Scientist: The target is the acyl carrier protein of Listeria booriae: MKNNIDNIIIKAIEKVTRNYNVLELNEDDTLEAFGIKSILLFSFITELESSLNIEFNPIDISPLNFESISAVRLLIKKYVTSI

The starting antibody Fv, numbered sequentially along each chain, is: VH: QVQLQESGPGLVKPSETLSLTCTVSGGSLDMYRTYGGWIRQPPGKGLEWIGSISPSGTANYNPSLKSRVTISVDTSKNQFSLKMNSMTAADTAVYYCARIKAISQSEDDPNPSSLVLYWGQGTLVTVSS VL: QSALTQPPSVSGAPGQRVAISCTGSSAITGADFVAHWYQQLPRTAPKLLIYGNTFRRSGVPDRFSGSQSGTSASLVITGLQPEDEADYFCQSNDHSLNALVFGTGTKVTVL

Colleague: All structures and effects here come from a structural model, so they are plausible predictions that nobody has verified by measurement.

Scientist: Does the variant with heavy Y32V, K101R, L115S and L117R outperform the starting design?

Colleague: No, it is predicted to bind far worse. Heavy Y32 lay against target N7, I10, K11 and E14, while heavy K101, L115 and L117 surrounded target L23. The variant has no reliable placement. Losing an aromatic ring and putting polar groups beside a leucine could both hurt, but the substitutions can't be separated.

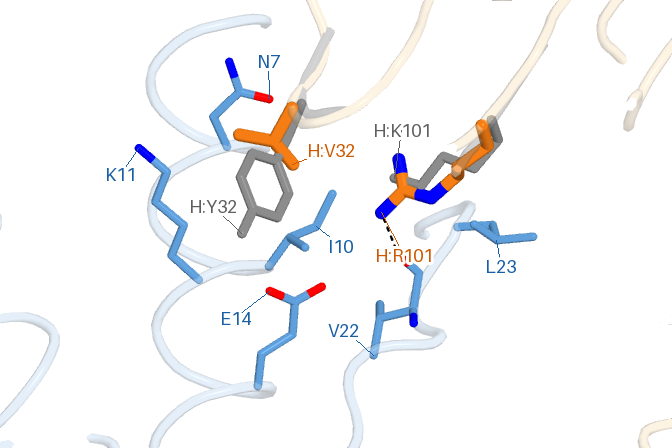
Heavy Y32V and K101R by target N7, I10, K11, E14, V22 and L23, with old side chains gray, new ones orange and target residues blue. Throughout, dashed lines are the polar contacts of just the one model drawn; the text goes by what most predictions agree on, which may be fewer bonds.

Scientist: After light S58T, does binding go down?

Colleague: No, predicted binding stays about level. In CDR-L2, serine and threonine alike only graze target N26, so the serine stays.

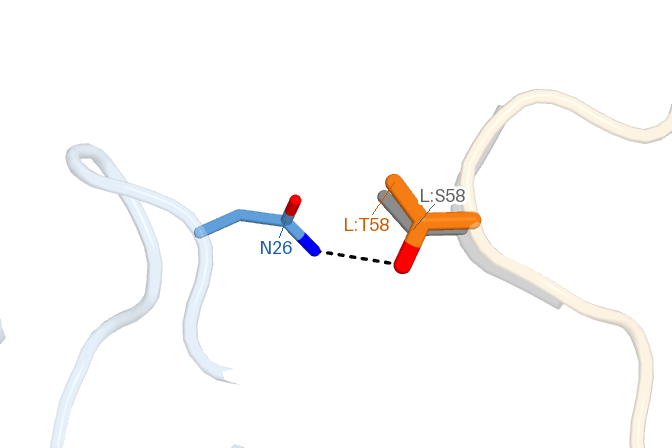
Light S58T beside target N26.

Scientist: Are heavy Y32P and S104T together an improvement?

Colleague: No, a predicted regression. Proline in CDR-H1 still touches target N7, I10 and K11 but loses the tyrosine's hydrogen bonds to N7 and E14. Threonine in CDR-H3 trades a backbone bond with target Y20 for one with N21. Heavy R33 gains bonds to target E14 and Y20, evidently without making up the loss.

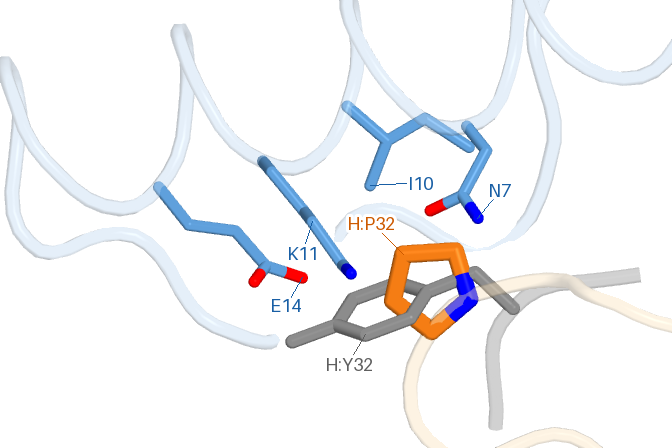
Heavy Y32P with target N7, I10, K11 and E14.

Scientist: Would you keep or drop heavy G27S with light Y51W?

Colleague: Keep it; predicted binding improves. Heavy S27 only brushes target N3. Light W51, a framework residue, covers target N21 and L23 as tyrosine did, and its larger ring may suit that leucine better, though neither substitution is tested alone. Heavy I103 and light L48 now also reach L23, and heavy R33 pairs with target E14, while heavy S104 and Y118 lose their hydrogen bonds.

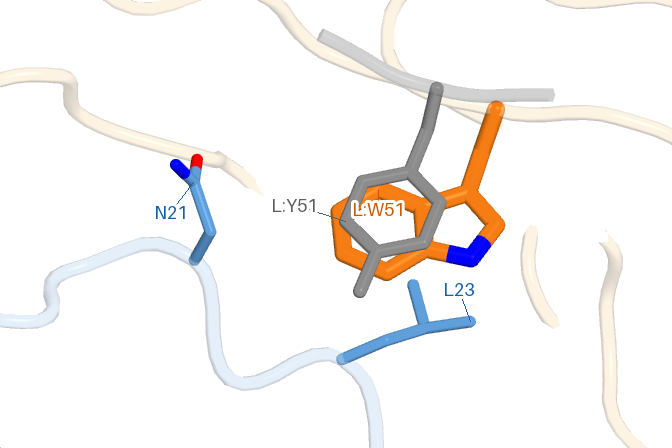
Light Y51W with target N21 and L23.

Scientist: Does adding heavy S104G leave the target bound more firmly?

Colleague: Yes, more firmly in the model, so it carries forward. The serine had come to only skim target Y20 and N21. Glycine restores the backbone-to-backbone hydrogen bond with Y20, and heavy S106 settles against that tyrosine, although heavy R33 loses its salt bridge and heavy I103 leaves target N21. Having no side chain probably lets the loop approach more easily.

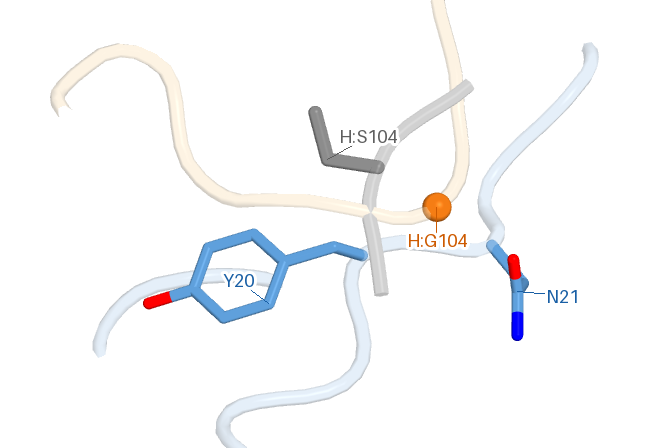
Heavy S104G with target Y20 and N21.

Scientist: Do heavy Y32T and K101G with light W51T and R57Y outperform the best design so far?

Colleague: No, they are predicted to underperform badly, and no dependable pose emerges. They remove the ring against the target's helix, two side chains touching target L23, and light R57's salt bridge to target E24. That is probably too much of the interface at once.

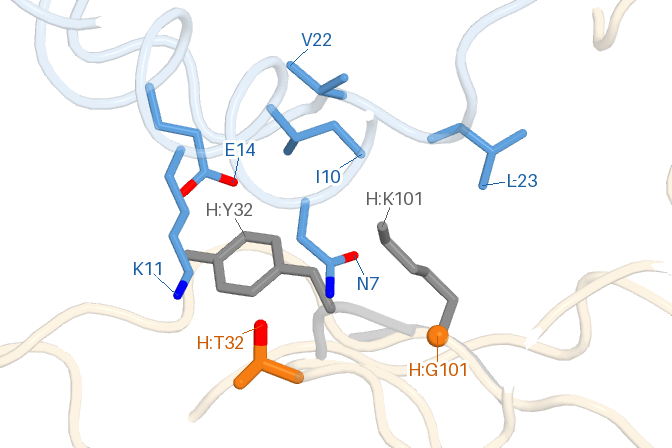
Heavy Y32T and K101G, laid onto the earlier design's pose, with target N7, I10, K11, E14, V22 and L23.

Scientist: Does binding fall after heavy L117V?

Colleague: Yes, it is predicted to fall. Valine still touches target L23, and heavy M31 and R33 even gain contacts, so the contacts don't explain it. Perhaps the shorter side chain fills the space beside L23 less well.

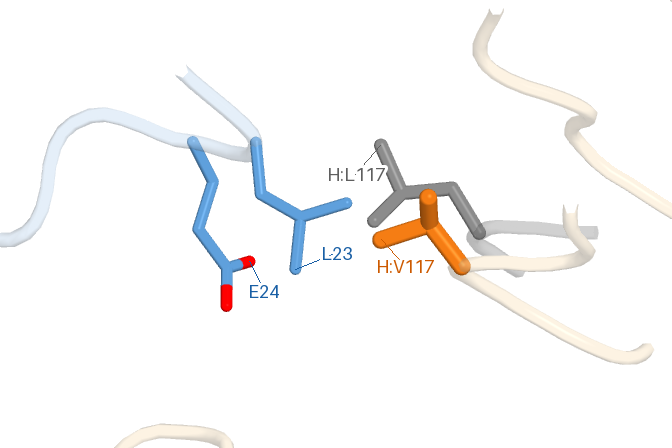
Heavy L117V with target L23 and E24.

Scientist: Is heavy D30L with G104R an improvement?

Colleague: No, the prediction is a step backward. Heavy position 30 bonds to target N7 through the backbone, which leucine preserves. Arginine at heavy 104 loses the backbone bond to target Y20, and heavy E107 replaces S106 against that ring. I suspect the arginine, but it isn't isolated.

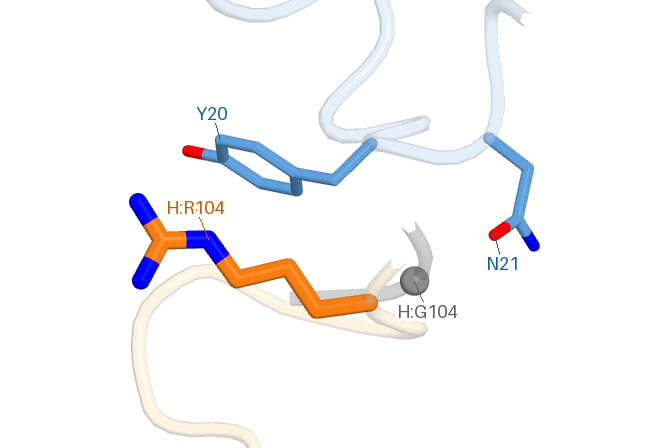
Heavy G104R with target Y20 and N21.

Scientist: Would you keep or drop light S58T on the best design so far?

Colleague: Either way; predicted binding hardly shifts, and the serine stays. This time threonine rests against target N26 and hydrogen-bonds to it, while heavy R33 and G104 gain bonds to target E14 and N21. Additional polar contacts may do little more than replace those with water.

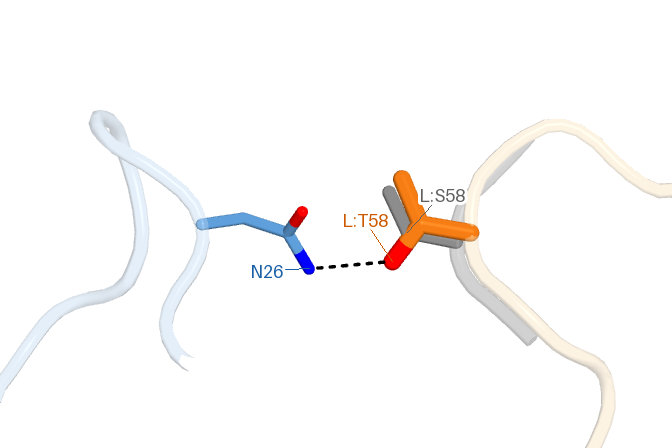
Light S58T beside target N26.

Scientist: Does heavy S28A hold the target more firmly?

Colleague: No, about as firmly in the model, so it isn't adopted. Both residues merely brush target N3, which suggests the hydroxyl contributes little in this design.

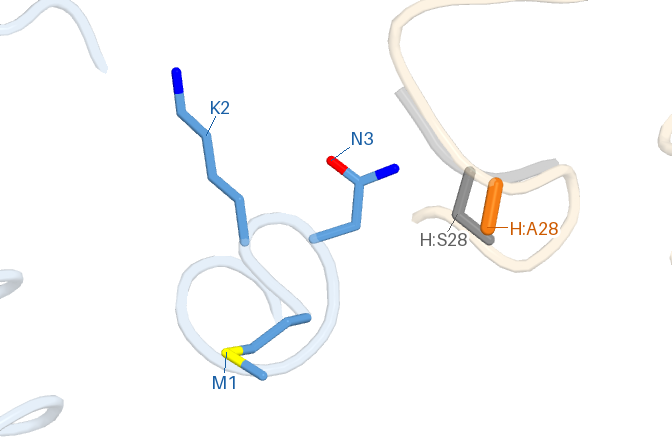
Heavy S28A near target M1, K2 and N3.

Scientist: Does heavy K101R with G104W outperform the best design so far?

Colleague: No, it is predicted to do far worse. Arginine exchanges the lysine's packing against target L23 for hydrogen bonds to the backbone of V22 and L23. Tryptophan loses glycine's bond to target Y20, and heavy S106 leaves that ring. New salt bridges, heavy R33 to target E14 and heavy E107 to target R18, don't rescue it. Bulk at heavy 104 may push the loop out of place.

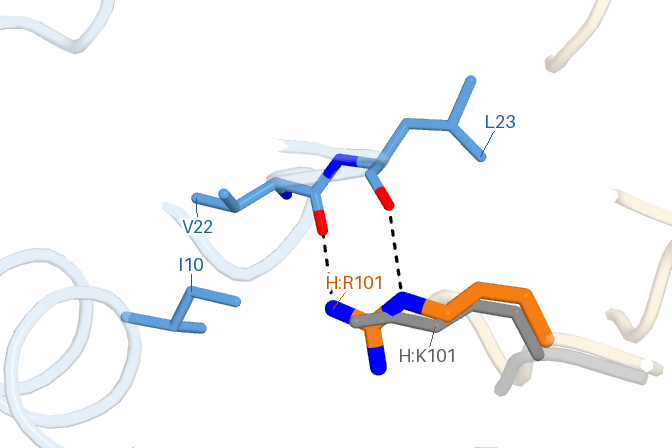
Heavy K101R with target I10, V22 and L23.

Scientist: With heavy S28A and I103L, does binding go down?

Colleague: No, it is expected to stay about level. Leucine keeps isoleucine's contact with target L23 and adds N21, while alanine lies against target N3 with a backbone hydrogen bond. Both look tolerated, but the pair isn't carried forward.

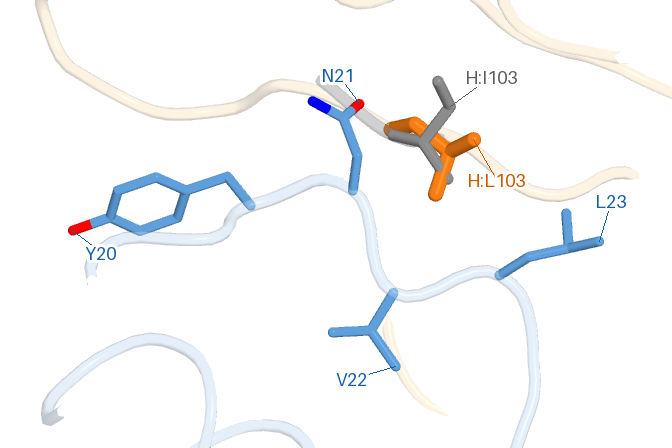
Heavy I103L with target Y20, N21, V22 and L23.

Scientist: Does heavy G104R with Y118N represent an improvement?

Colleague: No, a large predicted regression. Arginine leans on target Y20, but the backbone bond and heavy S106's contact disappear again. Asparagine loses the tyrosine's faint touch on target E24. The drop exceeds that of the earlier G104R variant, so heavy Y118 may matter more than its contacts suggest.

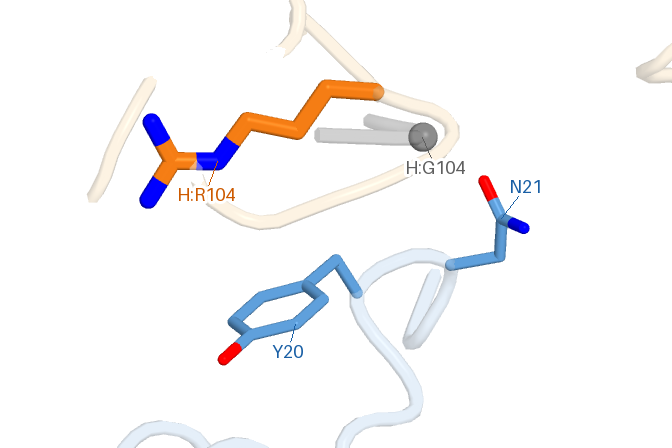
Heavy G104R with target Y20 and N21.

Scientist: Would you keep or drop heavy T34V, I103L and N111S with light S58T?

Colleague: Keep it; computed binding improves. Heavy L103 spans target N21 and L23, light T58 hydrogen-bonds to target N26, heavy K101 bonds to the backbone of target V22, and heavy R33 pairs with target E14. Heavy positions 34 and 111 have no lasting target contact before or after. Since I103L and S58T brought no gain in earlier variants, the benefit may come from the combination or from indirect shaping of the loops.

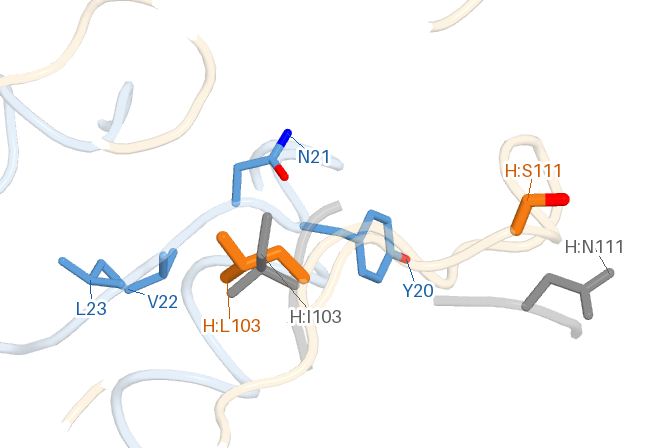
Heavy I103L and N111S, shown with target Y20, N21, V22 and L23.

Scientist: Do heavy S106W, L115M and L117R with light T58N bind the target more firmly?

Colleague: No, much less firmly by prediction, and the model can't settle on a pose. The original residues touched target Y20, L23 and N26. Both variants containing heavy L117R fare badly, which fits a charge being unwelcome beside L23, though each has other substitutions too.

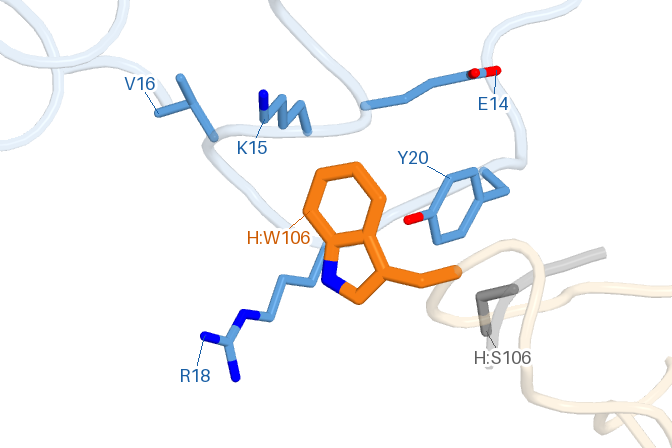
Heavy S106W with target E14, K15, V16, R18 and Y20.

Scientist: Does heavy L103Y with light W51D outperform the best design so far?

Colleague: No, it falls far short in the prediction, with no trustworthy pose. Both original residues covered target N21 and L23. Aspartate replaces a broad ring with a small charged group, and tyrosine may crowd the leucine's place; either could be responsible.

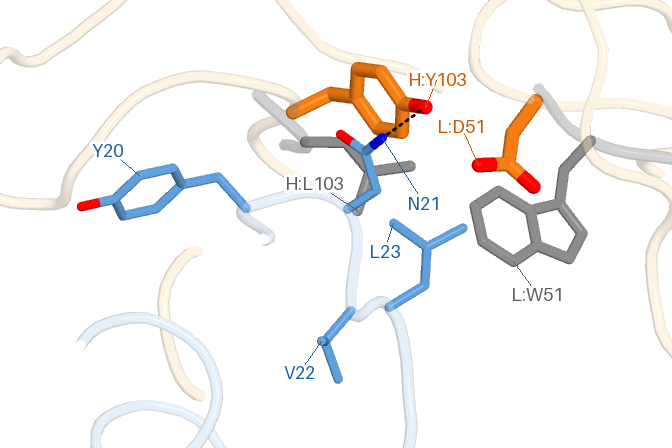
Heavy L103Y and light W51D with target Y20, N21, V22 and L23.

Scientist: After heavy S28V and light R57K, does binding decline?

Colleague: Yes, the model predicts a decline. In the best design so far, heavy S28 hydrogen-bonds to target N3 through both backbone and side chain, whereas valine only touches it. Lysine keeps the salt bridge to target E24, though perhaps with poorer geometry than arginine. Alanine was tolerated at heavy 28 earlier, so valine's branching or the lysine may matter more than the lost hydroxyl.

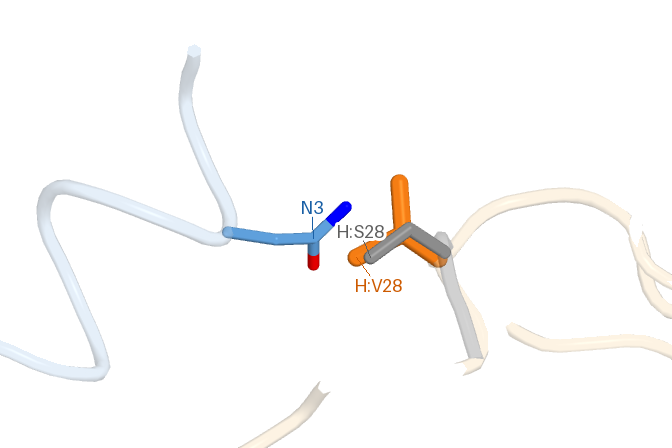
Heavy S28V beside target N3.

Scientist: Which design is best overall?

Colleague: The one with heavy G27S, T34V, I103L, S104G and N111S and light Y51W and S58T. It has a confidently modelled interface and is predicted to bind far better than the start. Its sequence is: VH: QVQLQESGPGLVKPSETLSLTCTVSGSSLDMYRVYGGWIRQPPGKGLEWIGSISPSGTANYNPSLKSRVTISVDTSKNQFSLKMNSMTAADTAVYYCARIKALGQSEDDPSPSSLVLYWGQGTLVTVSS VL: QSALTQPPSVSGAPGQRVAISCTGSSAITGADFVAHWYQQLPRTAPKLLIWGNTFRRTGVPDRFSGSQSGTSASLVITGLQPEDEADYFCQSNDHSLNALVFGTGTKVTVL

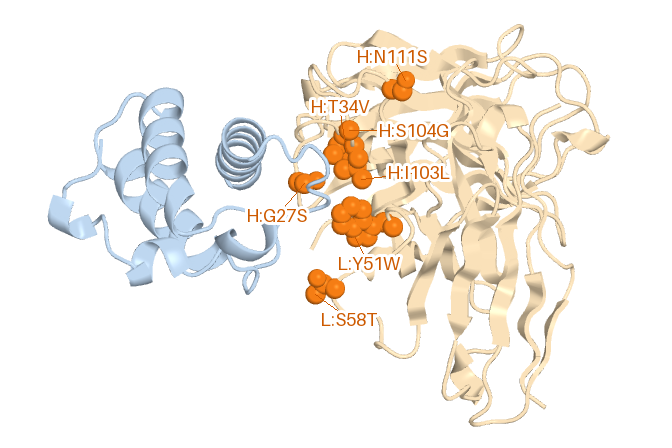
The whole final complex, with the target pale blue, the binder pale orange and side chains that differ from the start as orange spheres.

Scientist: What does this target want from a binder?

Colleague: The predictions favor a nonpolar cradle around target L23, made of heavy L103, L115 and L117, the hydrocarbon stem of heavy K101, and light L48 and W51. Leucine does better than valine at heavy 117, while heavy 103 accepts leucine or isoleucine. Beside target Y20 they favor glycine at heavy 104, bonding backbone to backbone, with the small heavy S106 against the ring.

On the target's helix, they favor tyrosine at heavy 32, spanning N7, I10, K11 and E14, and a small residue at heavy 28 by N3. Heavy R33 and light R57 complement target E14 and E24, although the R33 salt bridge also appears in weaker variants and says little by itself.

The predictions argue against new charges around target L23, bulk at heavy 104, and giving up the rings at heavy 32 or light 51. Those warnings come from variants with several substitutions, so each remains an inference.